Changing a nanobody against a LytTR-type domain

The target was an HTH LytTR-type domain-containing protein from Flavobacteriaceae.

Target sequence: MTISGKNKSETLKIFESDFVFAKAQQNYVDVYYKTEIGIEQKTFRNTLSNIMKQLPKAWQVHRSYLVNLDYLTSLEGNARKRFMRISETEETIPISQVYYEALHKRLSN

Starting nanobody, numbered sequentially along its chain: QVQLVESGGGLVQVGGSLRLSCVVSGSIFDHSAMGWYRQAPGKRREMVADILVAGRTTYAGSVKGRFTISRDNAKKTSYLQMNNVKPEDTGVYYCRLYPSDGYWGQGTQVTVSS

Computed backbone of the complex, before any changes:
């Protein structure tokens, strides 16, 4: 699949299974993906919503985060602060309350 | 209180097969990844295989194509199918429940003989 920003020179061609997670920062989205040498990152000038439309495996868990649940290693925390850990990175990903119920239901099925 | 109990270890001939099981109690099994590690005498404990919450698997290069990890969430059980075993597969096999420091079983011995 191909992921692009608003600038066509900002493109990334990866398999759907190589997408790991994405993080929005202001007008940019950092997309993290697996390669033969590990996790790499590419930054796109775009919105999280537009990036999500290009990522079939993306699951939104926070206003600023998309994840590929295939990489989920654990769902942790409590009702006041929930987060997840994913493989291939030390980064913890916060889970907003508004997204938690859908996520929990998805994982229970 | 989380407990992990391995079973299925024993003596197996080179080229043979063995199936290890790990039953988890006291945790939300379907919300945590599981793994299998092994430790040979005088060596560090090494990862053998893991299986993530959604079923994605990863294998050490030395076992890829010979071992298969699986999970049964209804039985809260993880399996390690060991095929075409080699002498270097000898060791104590531990199951692990992620995350953090993790939870470990007491281990089950696998001994590969010629």
């Amino acid at each position: 699949m191909t992921i692009s920003g608003k600038n066509k020179s900002e493109t990334l061609k990866i398999f759907e299974s190589d997408f790991v997670f994405a993080k929005a920062q202001q007008n940019y989205v950092d997309v993290y993906y697996k390669t033969e040498i590990g996790i790499e990152q590419k930054t796109f000038r775009n919105t999280l919503s537009n990036i999500m439309k290009q990522l079939p495996k993306a699951w939104q868990v926070h206003r600023s985060y998309l994840v590929n649940l295939d990489y989920l290693t654990s769902l942790e925390g409590n009702a006041r602060k929930r987060f997840m850990r994913i493989s291939e990175t030390e980064e913890t990903i916060p889970i907003s309350q508004v997204y938690y119920e859908a996520l929990h239901k998805r994982l229970s099925n | 209180q989380v407990q992990l109990v391995e079973s299925g270890g024993g003596l197996v001939q080179v080229g043979g097969s063995l199936r290890l099981s790990c039953v988890v109690s006291g945790s939300i099994f379907d919300h945590s990844a599981m793994g299998w590690y092994r430790q040979a005498p005088g060596k560090r404990r090494e990862m053998v295989a893991d299986i993530l919450v959604a079923g994605r698997t990863t294998y050490a290069g030395s076992v890829k194509g010979r071992f298969t990890i699986s999970r049964d969430n209804a039985k809260k059980t993880s399996y390690l199918q060991m095929n075409n075993v080699k002498p270097e597969d000898t060791g104590v096999y531990y199951c692990r429940l992620y995350p953090s420091d993790g939870y470990w079983g007491q281990g089950t011995q696998v001994t590969v003989s010629s």

All structures were predicted, and every effect described was computed from them rather than measured.

The first trial made A54L in the binder's CDR2, where alanine only grazed target L69 and D70. The change was predicted to improve binding greatly, and this became the working design. Leucine settled against target L69 and L107, probably burying a greasy patch that alanine was too short to cover.

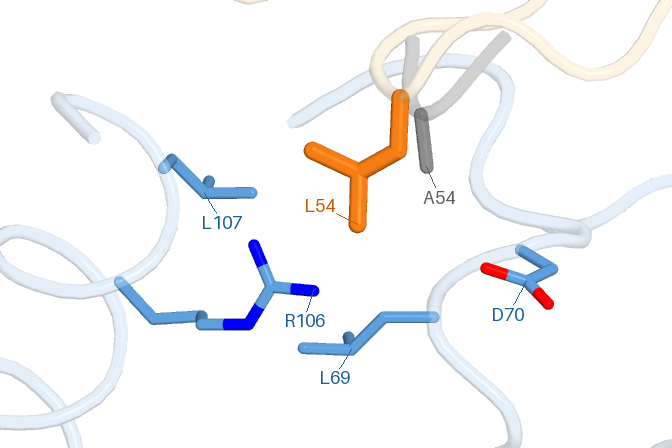
A54L beside target L69, D70, R106 and L107, with the old side chain gray, the new one orange and target residues blue. Only one of the repeated predictions is pictured each time, with dashes for its possible hydrogen bonds; a bond that most other predictions lack is treated as absent in the text.

Trial 2 combined A33V/L52W/L54V. In CDR1, A33 lay against target T73 and shared a backbone hydrogen bond with it; in CDR2, L52 rested on target Y71 and T73, and L54 on L69 and L107. The variant ranked far worse and was dropped. It could not be placed reliably on the target, so crowding at 33 or 52 and lost reach at 54 remained only possible explanations.

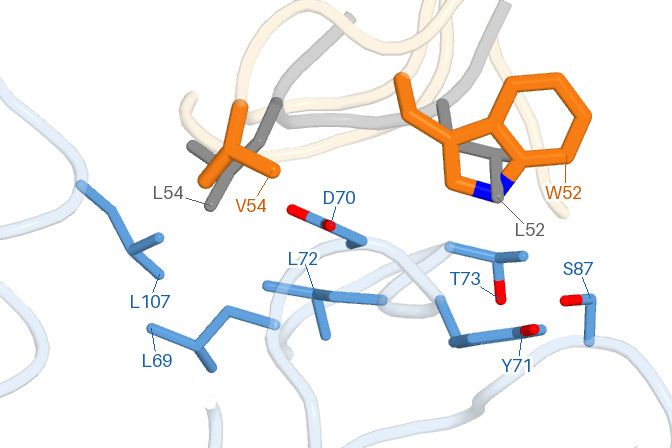
L52W and L54V near target L69, Y71, T73 and L107.

Trial 3 made H31Y/V53I. Binder H31 touched target L75 and V53 touched target L72 and T73, with backbone hydrogen bonds to L75 and L72 respectively. The pair was computed to be strongly unfavorable and was discarded. Tyrosine kept its backbone bond and reached target L107 and H104, while isoleucine extended to target S74 but lost the backbone bond to L72. The larger residue at 53 may have disturbed the backbone pairing.

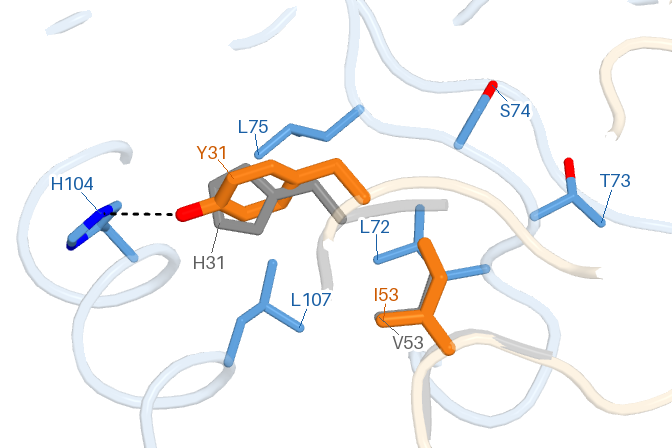
H31Y and V53I with target L72, T73, S74, L75, H104 and L107.

Trial 4 tried H31Y/P99L, replacing the histidine at target L75 and a CDR3 proline that rested on target E76. This ranked better and became the working design. Y31 kept the backbone bond, lay against target H104 and L107, and hydrogen-bonded to S108. L99 stayed on target E76, to which binder S100 now made backbone and side-chain hydrogen bonds; binder Y98 also met target T73 as L52 left it. The larger ring or a loop freed of proline could have helped, and the result pointed to V53I as the likelier problem in trial 3.

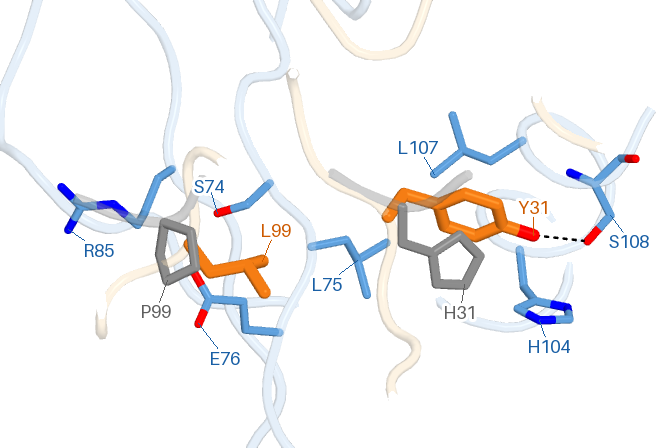
H31Y and P99L with target L75, E76, H104, L107 and S108.

In trial 5, Y31F/R56V/L99G altered the tyrosine bonded to target S108, the leucine on target E76, and a CDR2 arginine. That arginine touched target D70, hydrogen-bonded to Y71 and sat near the like-charged K34. The ranking hardly moved, and the working design stood. F31 lay against target L75, H104 and L107, V56 kept only D70, and G99 made little contact, while binder S100 gained a hydrogen bond to target R85. The tyrosine hydroxyl and the two long side chains seemed dispensable, although gains and losses may have cancelled.

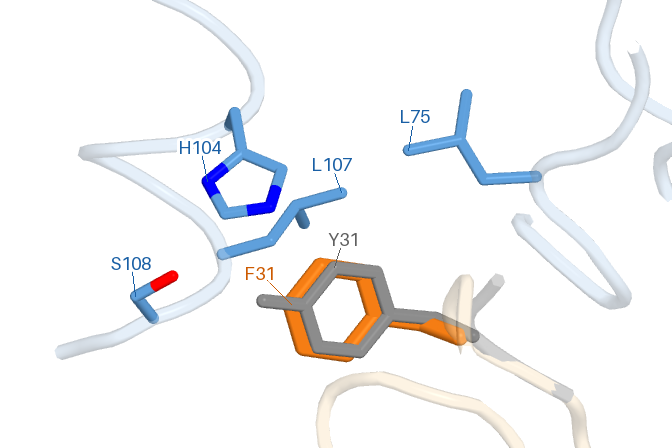
Y31F beside target L75, H104, L107 and S108.

Trial 6 made Y31N alone, at the ring that met target H104, L107 and S108. It was predicted to impair binding and was not kept. Asparagine held on to target L75, backbone bond included, but lost those three helix residues. Since phenylalanine had been tolerated, the ring's broad surface probably mattered more than hydrogen-bonding ability.

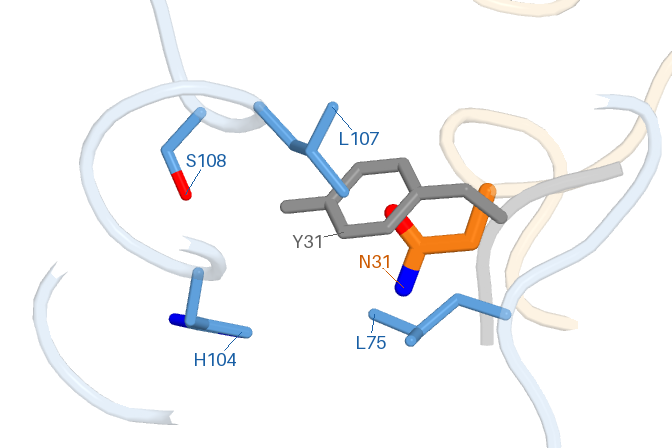
Y31N with target L75, H104, L107 and S108.

Trial 7 tested S32N, at a CDR1 serine that only skimmed target T73 and S74. The change was computed to be about neutral and was set aside. Asparagine made equally little contact, suggesting that this side chain contributed little. Elsewhere, binder L52 regained target T73 and binder S100 lost a hydrogen bond to E76.

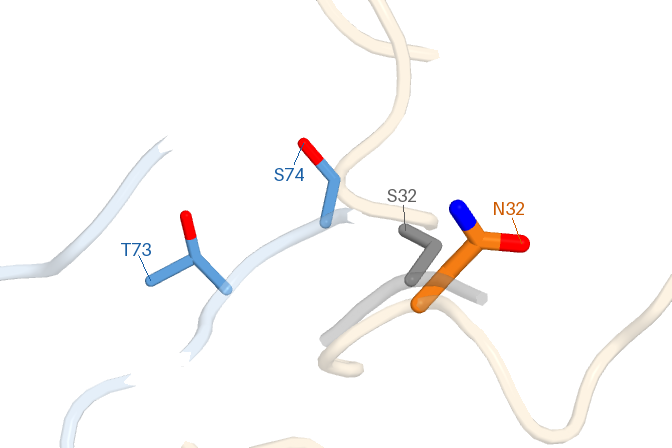
S32N next to target T73 and S74.

Trial 8 reversed a CDR1 charge with D30R, where the aspartate had no consistent contact with the target. The variant ranked about the same, leaving the working design in place. Arginine found no lasting partner either, which probably explained why the charge made so little difference.

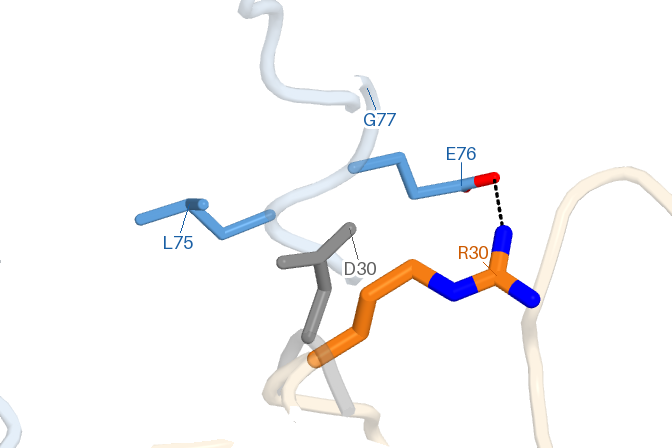
D30R near target L75, E76 and G77.

Trial 9 paired S32T/Y98L. The serine lay at the fringe of target T73 and S74, and the CDR3 tyrosine leaned on T73. Together the changes were computed to be unfavorable, and neither was kept. Both new residues only brushed target T73 and S74. Losing the ring's contact may have been the cost, but an effect of the branched threonine could not be excluded.

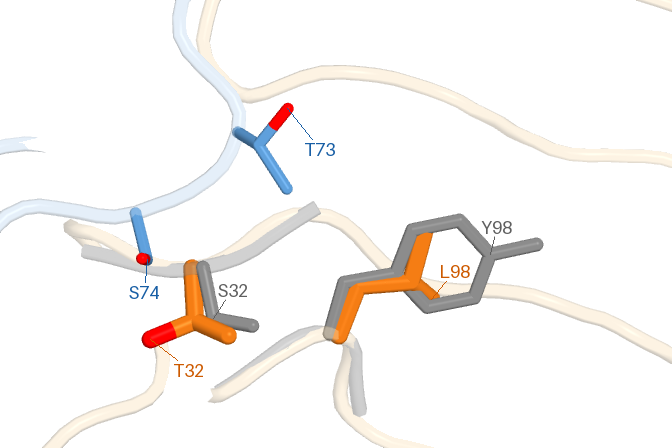
S32T and Y98L beside target T73 and S74.

Trial 10 made L54Y, replacing the leucine seated on target L69 and L107. Binding was predicted to be greatly impaired, so leucine stayed. Tyrosine kept both partners, added target L72 and R106, and hydrogen-bonded to R106, so the contacts alone did not explain the result. A rigid, polar-tipped ring may have fitted poorly in a space that suited leucine.

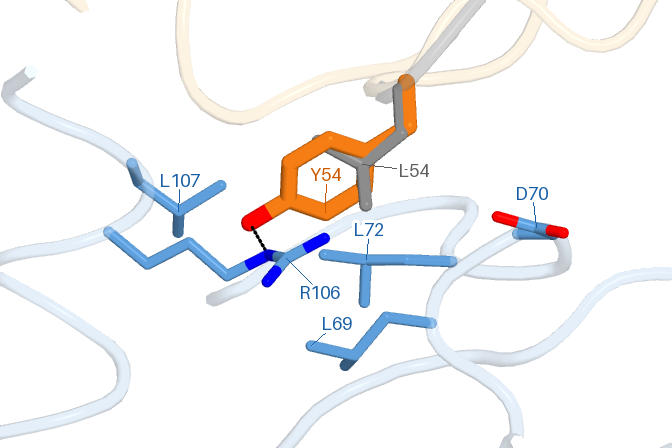
L54Y among target L69, D70, L72, R106 and L107.

Trial 11 combined D30G/S32N/L99R. Binder D30 had no regular partner, S32 skimmed target T73 and S74, and L99 rested on target E76. The variant ranked better and became the working design. R99 added a salt bridge to E76, while G30 and N32 made only faint contact. Binder F29 now lay along target E76, G77 and N78, and Y31 lost its bond to S108. Charge pairing and a more flexible CDR1 were both plausible causes; S32N had done little alone.

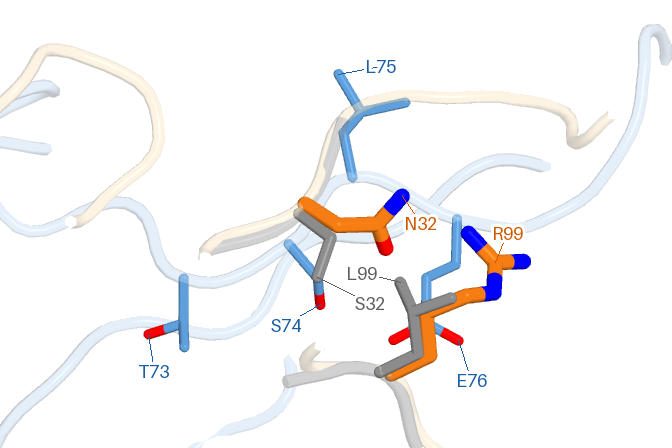
L99R and S32N with target T73, S74, L75 and E76.

Trial 12 made G30I/Y31F/N32S. Binder G30 grazed target L75 and N32 grazed T73 and S74, while Y31 covered target L75, H104, L107 and S108 and hydrogen-bonded to H104. Predicted binding was essentially unchanged, and the working design was retained. F31 kept all those partners except S108, without the bonds to H104, and I30 and S32 stayed peripheral. Binder F29 left the target, while R99 gained a hydrogen bond to the backbone of target L75. Again the ring seemed sufficient, and the F29 contacts looked optional.

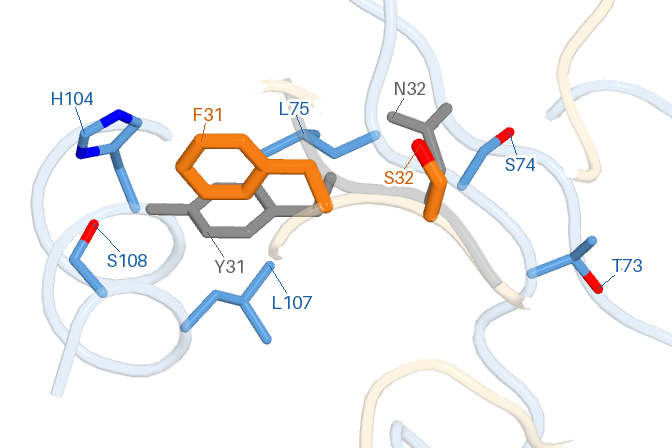
Y31F and N32S with target T73, S74, L75, H104 and L107.

In trial 13, G30W/R56H replaced the glycine near target L75 and the arginine lying on target D70 and Y71. This ranked worse and was dropped. W30 found no stable contact, and H56 hydrogen-bonded to D70 but lost Y71. Binder F29 again came away, while Y31 regained its bond to target S108. The contacts gave no clear cause, since earlier variants had given up Y71 or the F29 contacts without a net penalty.

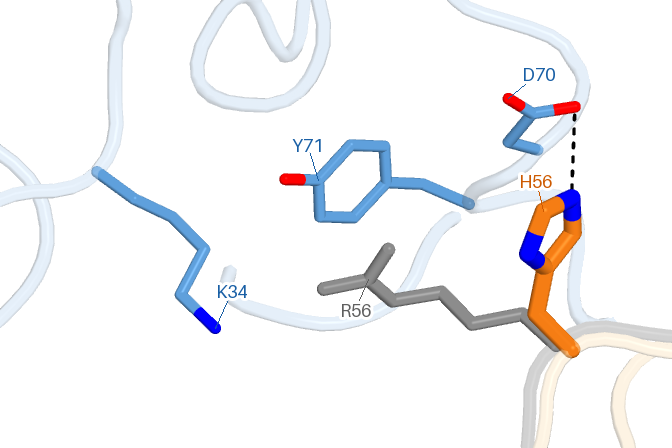
R56H near target K34, D70 and Y71.

Trial 14 made Y31D/L52T/R99N, at the ring on the target helix around H104, the leucine on target Y71 and T73, and the arginine paired with target E76. The set was computed to be highly unfavorable and was discarded. D31 retained only target L75, T52 traded its contacts for a hydrogen bond to the backbone of target D70, and N99 touched E76 without a salt bridge. Binder F29 also lost contact. Losing nonpolar surface and a charge pair together probably accounted for the drop.

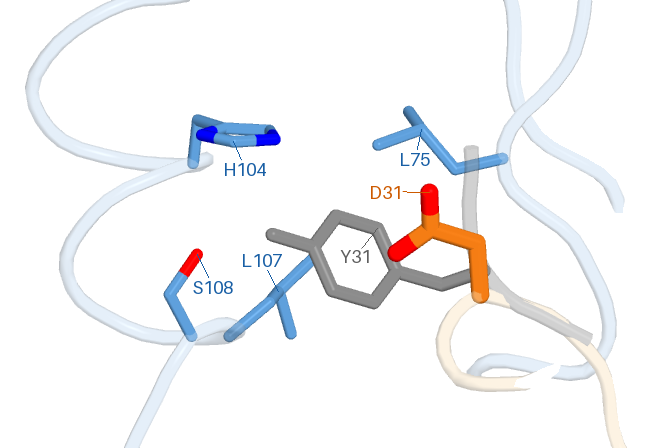
Y31D beside target L75, H104, L107 and S108.

Trial 15 changed CDR3 with Y98D/S100P. By then binder Y98 only grazed target T73 and S74, whereas S100 hydrogen-bonded to target E76 and R85, using its backbone as well for E76. The pair was predicted to impair binding and was not adopted. Both replacements made scant contact and R99 no longer lay against E76, although binder N73 gained a bond to the backbone of target L107. Proline has neither a backbone NH nor a hydroxyl, which could explain the loss, though the aspartate may have contributed.

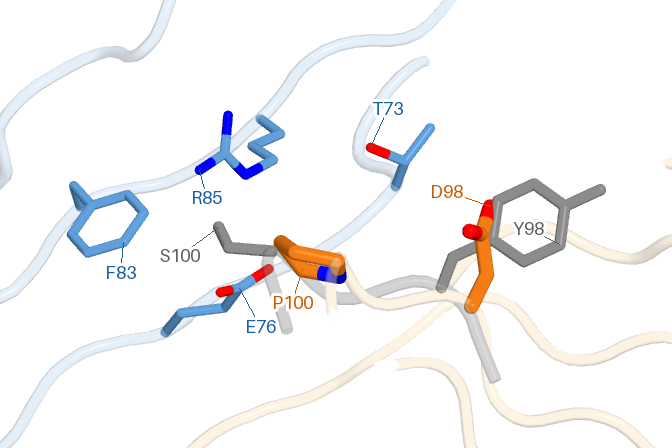
Y98D and S100P near target T73, E76, F83 and R85.

Trial 16 changed CDR1 with F29A/Y31R/A33P. Binder F29 lay on target E76, G77, N78 and R82, Y31 spanned target L75 and the helix, and A33 paired with the backbone of target T73. The variant ranked far worse and was dropped. No dependable binding arrangement emerged. Removing both rings and the backbone NH at 33 could have undone the loop's grip, but the effects could not be separated.

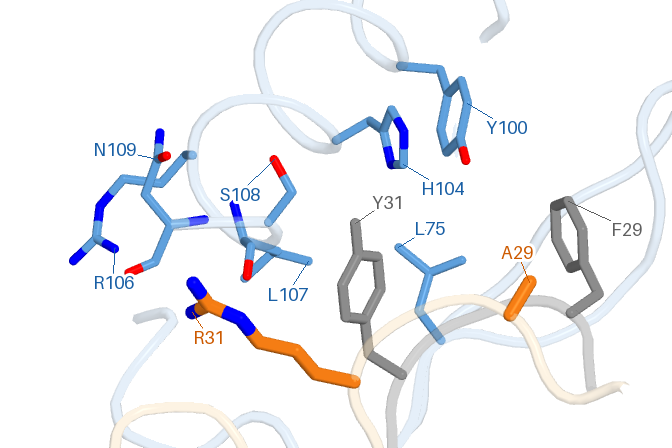
Y31R and F29A, overlaid on the earlier design's pose, with target L75, H104, L107 and S108.

The best design was the one from trial 11, carrying D30G/H31Y/S32N/A54L/P99R. It ranked far better than the start, and its interface was predicted with confidence.

Final sequence: QVQLVESGGGLVQVGGSLRLSCVVSGSIFGYNAMGWYRQAPGKRREMVADILVLGRTTYAGSVKGRFTISRDNAKKTSYLQMNNVKPEDTGVYYCRLYRSDGYWGQGTQVTVSS

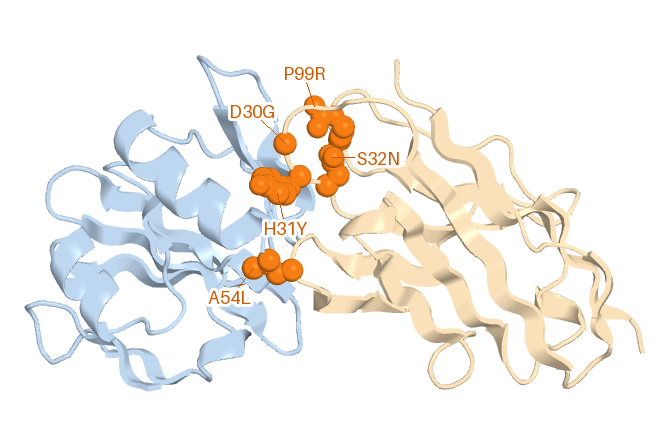
The final complex, with the target pale blue, the binder pale orange and side chains that differ from the start as orange spheres.

For this target, the predictions favored backbone hydrogen bonds from binder positions 31, 33 and 53 to target L75, T73 and L72, with a well-fitted side chain on either side of that stretch. The clearest preference was for leucine at binder 54, against target L69 and L107, where alanine and tyrosine both ranked far lower. Position 31 favored tyrosine or phenylalanine against target H104 and L107. In CDR3, the best design met target E76 with arginine at 99 and a hydrogen-bonding serine at 100, though neither was tested alone. Binder positions 30 and 32 tolerated several side chains.

The predictions argued against a small polar residue at 31 and a bulky ring at 54. On the weaker evidence of combined changes, they also favored keeping binder A33, L52, V53 and Y98, and avoiding proline where the backbone donated a hydrogen bond.